# Designing a nanobody against DNA gyrase subunit A

The target is DNA gyrase subunit A from Nocardioides sp. 616.

Target sequence: MRDRDSEISASAQLQLARDELLVVEAVEAAASNAHGVLDVLLTSSDAESAVEALQEQFGLTQIQAHVVMDMQFRRVTQIERRKFRERCEALIERIRDIEAQTHRS

Starting nanobody, numbered sequentially rather than by an antibody scheme: EVQLVESGGGLVQTGGSLRLSCTASGSIESFFLMGWYRQVPGTQYELVAGIIGYRFTRYEDSVKGRFTISRDNAKNTLYLQMNSLKPEDTGMYYCAGRSLPGTKLSWGQGTQVTVSS

All structures and binding effects here are computed, not measured.

## The CDR2 and CDR3 loops

Problem: In the binder's CDR2, Phe56 rests against target Ile63. What does p.Phe56Asn do?

Solution: Predicted binding is weaker, so the starting design remains the incumbent, the best so far. Asn56 still reaches target Ile63, but a polar amide is probably a poor partner for that hydrophobic side chain.

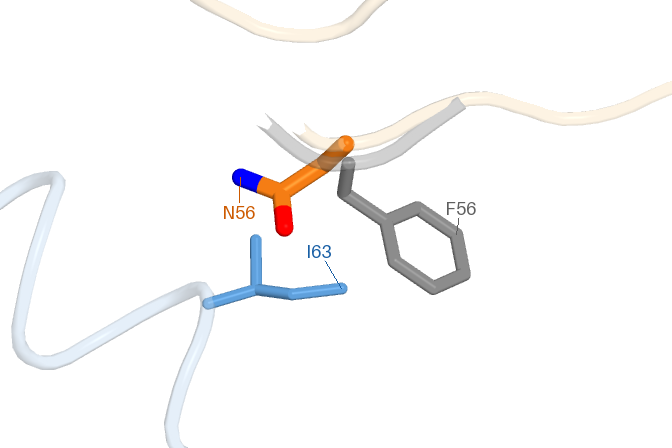
The p.Phe56Asn site with target Ile63, showing the old side chain in gray, the new one in orange and target residues in blue. In every panel, a dashed line is a polar contact in that particular model; a bond that most other predictions lack is treated as absent in the text.

Problem: Binder Leu105, in CDR3, lies against target Asp5 and hydrogen-bonds to it through the backbone. How does p.Leu105Trp fare?

Solution: It brings a predicted loss and is dropped. Trp105 touches target Leu16 instead of Asp5, suggesting that the bulky ring pulls the backbone away from its hydrogen bond.

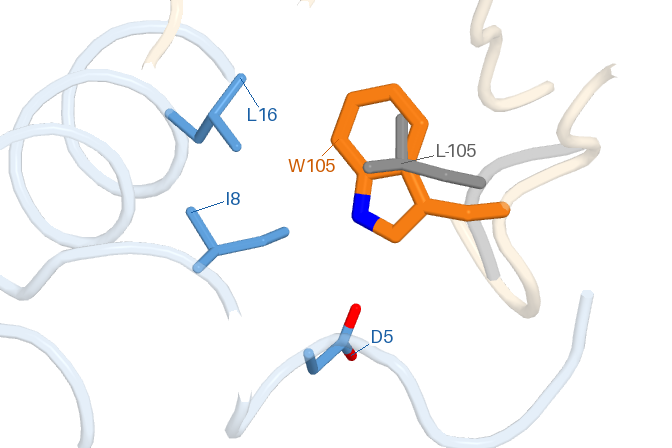
The p.Leu105Trp site with target Asp5, Ile8 and Leu16.

Problem: In CDR2, binder Ile52 contacts target Asp19 and binder Arg55 contacts target His66, while CDR3's Leu100 grazes target Arg75. What follows from p.Ile52Leu/p.Arg55Thr/p.Leu100Phe?

Solution: Predicted affinity falls sharply, and the incumbent stays. Leu52 shifts to target Val23 and Ile63, and Phe100 settles against target Arg75. Thr55 holds no lasting contact, perhaps being too short, though no mutation can be blamed individually.

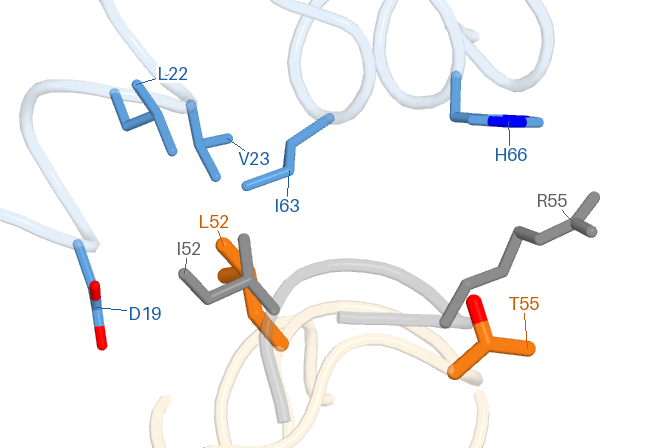
The p.Ile52Leu/p.Arg55Thr sites with target Asp19, Leu22, Val23, Ile63 and His66.

Problem: Binder Phe56 touches target Ile63, binder Leu100 skims target Arg75, and binder Pro101 sits against target Lys83, Phe84 and Arg87. What about p.Phe56Tyr/p.Leu100Phe/p.Pro101Leu?

Solution: This design is set aside with a predicted loss. Tyr56 adds target Asp19, Phe100 meets target Val23, Val24, Val27 and Phe84, and Leu101 gives up target Arg87. The extra hydrophobic packing looks attractive, so the contacts do not readily explain the result.

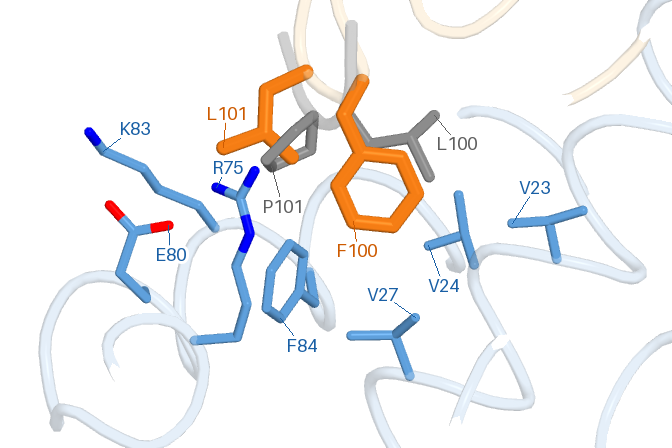
The p.Leu100Phe/p.Pro101Leu sites with target Val23, Val24, Val27, Arg75, Glu80, Lys83 and Phe84.

Problem: CDR1's Leu33 lies against target Asp19 and Glu20, while binder Arg55 meets target His66 and binder Leu105 holds target Asp5. What happens with p.Leu33Tyr/p.Arg55Ser/p.Leu105Trp?

Solution: Predicted binding is far weaker, and the design is dropped. It cannot be placed reliably on the target, so its contacts are unknown. Trp105, already unfavorable alone, may contribute.

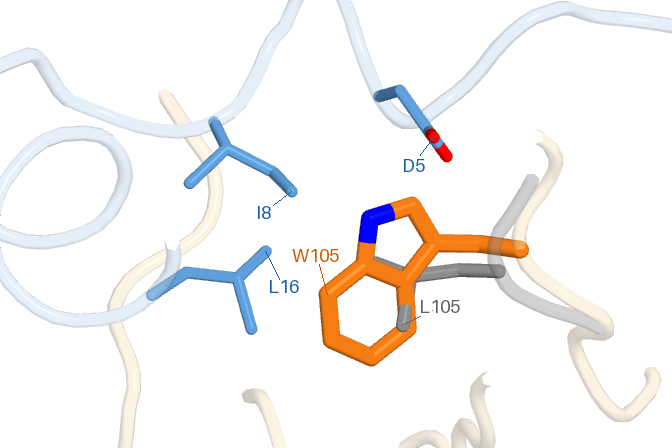
The p.Leu105Trp site, with the variant laid onto the incumbent's pose beside target Asp5, Ile8 and Leu16.

Problem: Binder Pro101 presents an uncharged ring to target Lys83, Phe84 and Arg87. What does p.Pro101Asp do?

Solution: Predicted affinity rises, making this the incumbent. Asp101 forms salt bridges with target Arg74, Arg75 and Lys83, which probably outweigh repulsion from nearby target Glu80. Binder Arg98 also gains a salt bridge to target Asp5.

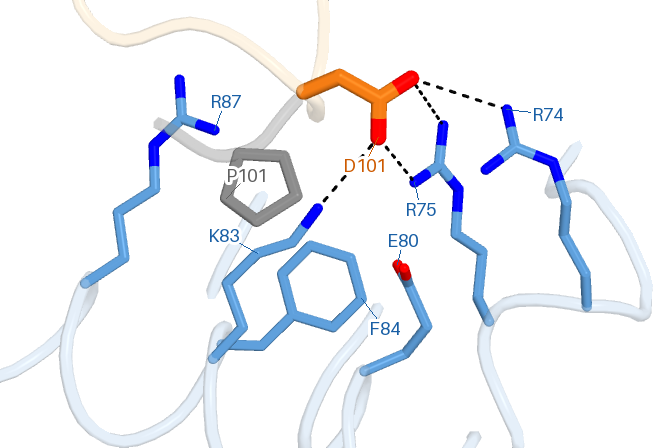
The p.Pro101Asp site with target Arg74, Arg75, Glu80, Lys83, Phe84 and Arg87.

Problem: In the incumbent, CDR2's Tyr54 touches target Asp70, and binder Phe56 meets target Gln62, Ile63 and His66. Binder Leu100 contacts target Arg75 and Phe84, with a backbone hydrogen bond to target Arg87. How does p.Tyr54Glu/p.Phe56Trp/p.Leu100Lys compare?

Solution: A large predicted loss rules it out. Glu54 finds no stable partner, Trp56 loses target His66, and Lys100 only brushes its target neighbors and loses the hydrogen bond. Acid near target Asp70 and base near target Arg75 could both be repelled, but the effects are not separated.

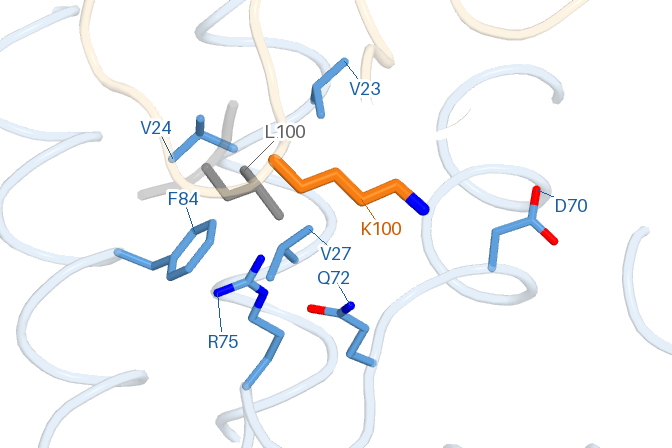
The p.Leu100Lys site with target Val23, Val24, Val27, Asp70, Gln72, Arg75 and Phe84.

## CDR1 and the other loops along the helices

Problem: CDR1's Ser30 has no lasting target contact, binder Phe56 meets target Gln62, Ile63 and His66, and CDR3's Gly102 hydrogen-bonds through its backbone to target Arg87. What comes of p.Ser30Glu/p.Phe56Pro/p.Gly102Arg?

Solution: Predicted binding is stronger, and all three mutations enter the incumbent. Neither Glu30 nor Pro56 holds onto the target, and Arg102 keeps the backbone bond. Binder Ile52 gains target Val23, and binder Arg55 gains target Ile63. Proline may reshape CDR2 so that its neighbors take over, but no single mutation can be credited.

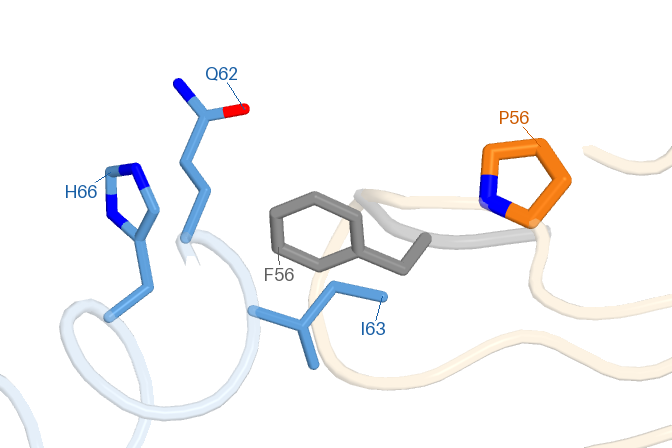
The p.Phe56Pro site with target Gln62, Ile63 and His66.

Problem: Binder Ile52 now touches target Asp19, Val23 and Ile63, while Pro56 stands clear. CDR2's Arg58 contacts target Gln15 and forms a salt bridge with target Asp19. What does p.Ile52Leu/p.Pro56Tyr/p.Arg58Tyr do?

Solution: Predicted affinity falls, so the incumbent stands. Tyr56 reaches target Ile63, but binder Leu52, Tyr58 and Thr57 all let go of target Asp19. Leaving that carboxylate with fewer partners may be the cost.

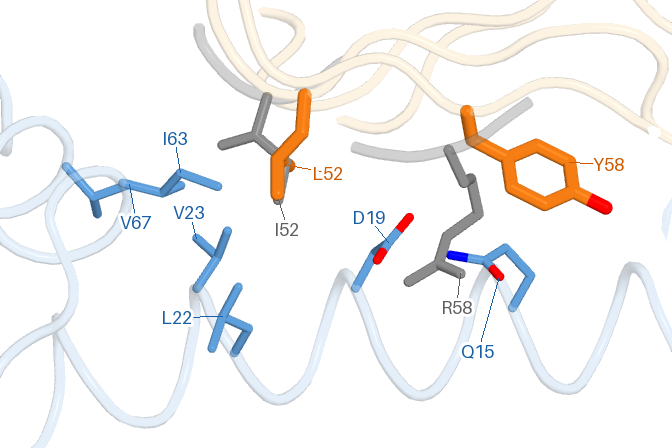
The p.Ile52Leu/p.Arg58Tyr sites with target Gln15, Asp19, Leu22, Val23, Ile63 and Val67.

Problem: CDR1's Phe32 nestles among target Val23, Val67, Asp70 and Met71. Binder Pro56 has no steady partner, and binder Arg58 meets target Gln15 and Asp19. How does p.Phe32Tyr/p.Pro56Tyr/p.Arg58Tyr fare?

Solution: The result is a predicted loss, and nothing is kept. Tyr32 retains only target Val23, while Tyr56 and Tyr58 hydrogen-bond to target His66 and Asp19, respectively. Binder Ile52 loses target Val23 and binder Arg55 loses target Ile63, so removing the proline may undo the loop's arrangement.

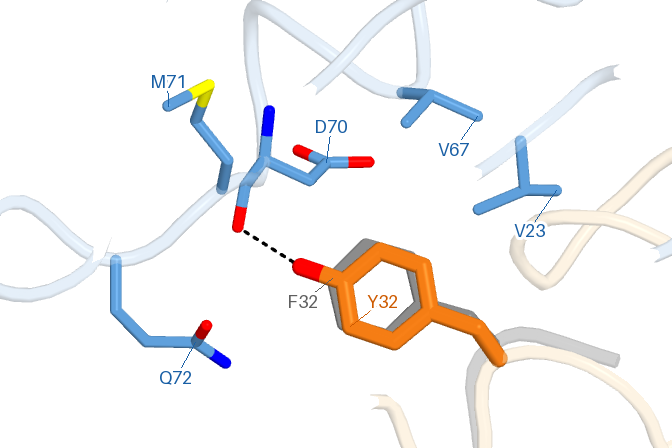
The p.Phe32Tyr site with target Val23, Val67, Asp70, Met71 and Gln72.

Problem: With binder Phe32 against target Val23, Val67, Asp70 and Met71, what does p.Phe32Tyr do alone?

Solution: Predicted binding is about the same, and the incumbent is retained. Tyr32 again touches only target Val23, so the other contacts appear dispensable. The preceding loss more likely involves positions 56 and 58.

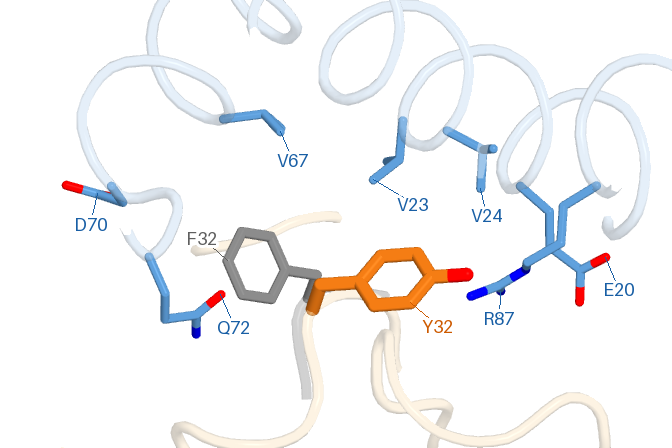
The p.Phe32Tyr site with target Glu20, Val23, Val24, Val67, Asp70, Gln72 and Arg87.

## The loops facing the target's acidic residues

Problem: CDR3's Lys104 forms a salt bridge with target Asp3. What is the effect of p.Lys104Val?

Solution: Predicted affinity hardly moves, and the mutation is not adopted. Val104 loses the bridge and merely grazes target Asp5. A charge pair near the chain's end may be too exposed to contribute much.

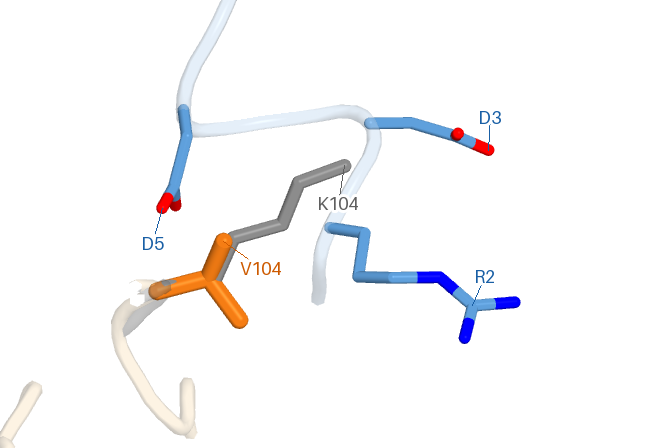
The p.Lys104Val site with target Arg2, Asp3 and Asp5.

Problem: CDR2's Thr57 hydrogen-bonds to target Asp19. Binder Leu100 touches target Val27, Arg75 and Phe84 and bonds to Arg87, while binder Leu105 holds target Asp5 and Leu16. What follows from p.Thr57Arg/p.Leu100Val/p.Leu105His?

Solution: Predicted binding is much weaker, leaving the incumbent in place. Arg57 gains a salt bridge to target Asp19, but Val100 keeps only target Phe84, and His105 just brushes target Asp3 and Asp5. Both CDR3 positions lose their backbone hydrogen bonds, which may outweigh the new charge pairing.

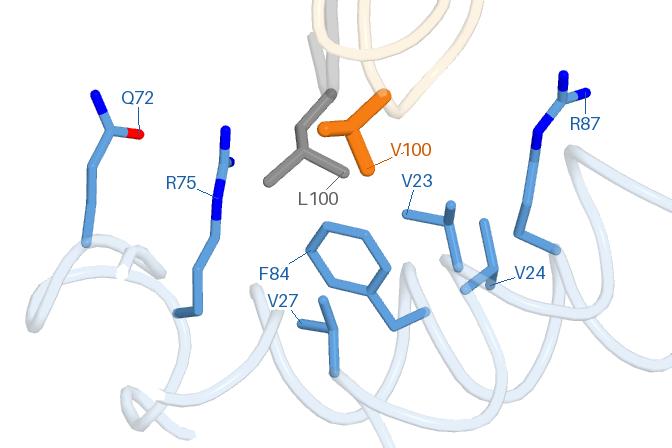
The p.Leu100Val site with target Val23, Val24, Val27, Gln72, Arg75, Phe84 and Arg87.

Problem: Binder Phe32 contacts target Val23, Val67, Asp70 and Met71, while binder Tyr54 now lacks a steady partner. CDR3's Arg98 pairs with target Glu20 but lies near positively charged target Arg87. What about p.Phe32Tyr/p.Tyr54Gly/p.Arg98Lys?

Solution: A predicted gain makes this design the incumbent. Tyr32 touches only target Val23, and Gly54 stays clear. Lys98 keeps the salt bridge without approaching target Arg87, plausibly easing repulsion. Tyr32 was neutral alone, but the other two mutations cannot be told apart.

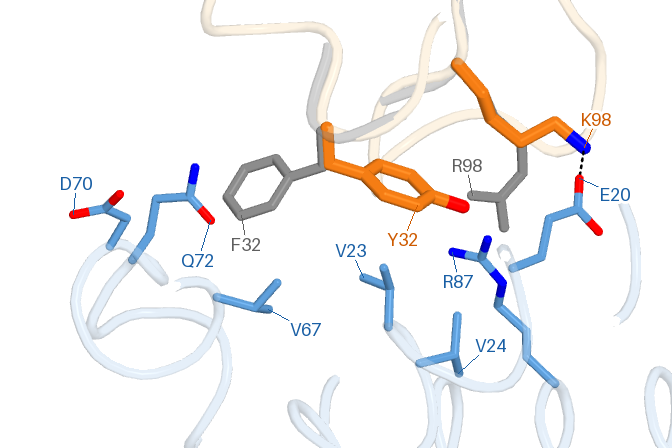
The p.Phe32Tyr/p.Arg98Lys sites with target Glu20, Val23, Val24, Val67, Asp70, Gln72 and Arg87.

Problem: Binder Lys104 still pairs with target Asp3. What does p.Lys104Arg do?

Solution: Predicted binding is essentially unchanged, so lysine stays. Arg104 makes the same salt bridge, at a position that seems tolerant.

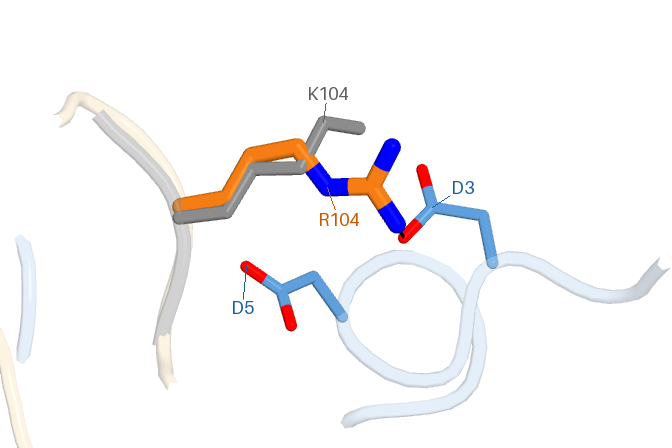
The p.Lys104Arg site with target Asp3 and Asp5.

Problem: Binder Ile52 meets target Asp19, Val23 and Ile63, while binder Lys98 and Lys104 pair with target Glu20 and Asp3, respectively. How does p.Ile52Leu/p.Lys98Ser/p.Lys104Arg compare?

Solution: Predicted affinity falls, and the design is discarded. Ser98 abandons target Glu20, Arg104 only skims target Asp5, and binder Leu52, Thr57 and Arg58 lose contacts with target Asp19. Since Arg104 was neutral alone, positions 52 and 98 are the likelier causes.

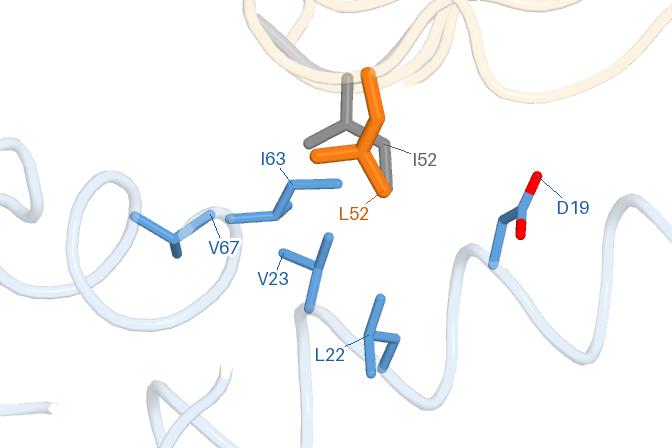
The p.Ile52Leu site with target Asp19, Leu22, Val23, Ile63 and Val67.

Problem: Binder Arg58 touches target Gln15 and forms a salt bridge with target Asp19. What does p.Arg58Tyr do alone?

Solution: There is little predicted change, and the incumbent remains. Tyr58 keeps only target Gln15, which binder framework residue Leu47 now also touches, perhaps compensating for the bridge. This points toward Tyr56, and possibly Leu52, in the earlier losses involving Tyr58.

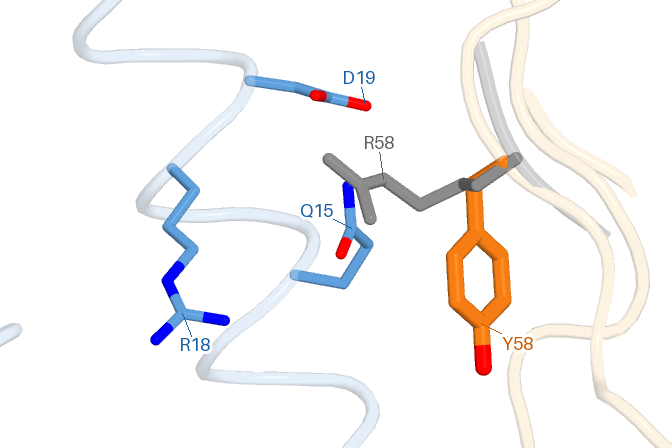
The p.Arg58Tyr site with target Gln15, Arg18 and Asp19.

## The whole interface

The best design carries p.Ser30Glu/p.Phe32Tyr/p.Tyr54Gly/p.Phe56Pro/p.Arg98Lys/p.Pro101Asp/p.Gly102Arg. Its predicted binding is far stronger than the starting design's, and its interface is modelled with confidence.

Its sequence: EVQLVESGGGLVQTGGSLRLSCTASGSIEEFYLMGWYRQVPGTQYELVAGIIGGRPTRYEDSVKGRFTISRDNAKNTLYLQMNSLKPEDTGMYYCAGKSLDRTKLSWGQGTQVTVSS

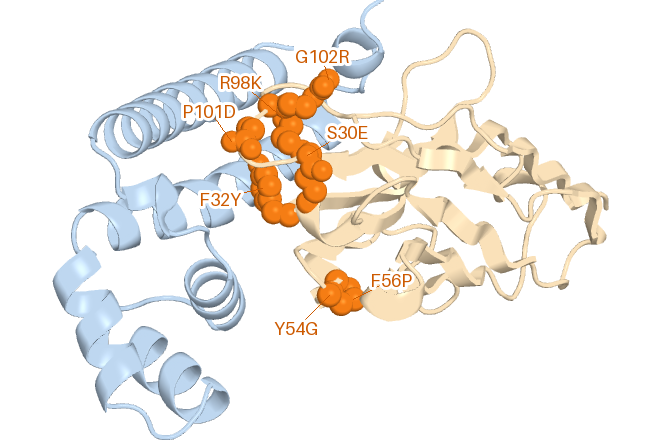
The whole final complex, with the target pale blue, the binder pale orange and side chains that differ from the start as orange spheres.

The predictions most clearly favor an acidic residue at binder position 101, facing target Arg74, Arg75 and Lys83. With less certainty, they favor a positive charge at binder 98 for target Glu20, preferably lysine, which stays away from target Arg87. Leucines at binder 100 and 105 combine packing with backbone hydrogen bonds to target Arg87 and Asp5.

In CDR2, the favored arrangement has Ile52 against target Asp19, Val23 and Ile63, a long Arg55 reaching target His66, Thr57 bonded to target Asp19, and proline at 56, though these preferences come from combined mutations. Binder framework residues 44 to 46, Trp107 and Gly108 hold the target's N-terminal stretch, from Arg4 to Ser9, and were never varied.

Binder positions 32, 58 and 104 tolerate the single substitutions tried. The predictions argue against Trp105 and Asn56, and more tentatively against Leu52, Tyr56, a short side chain at 55 or 98, and replacing Leu100.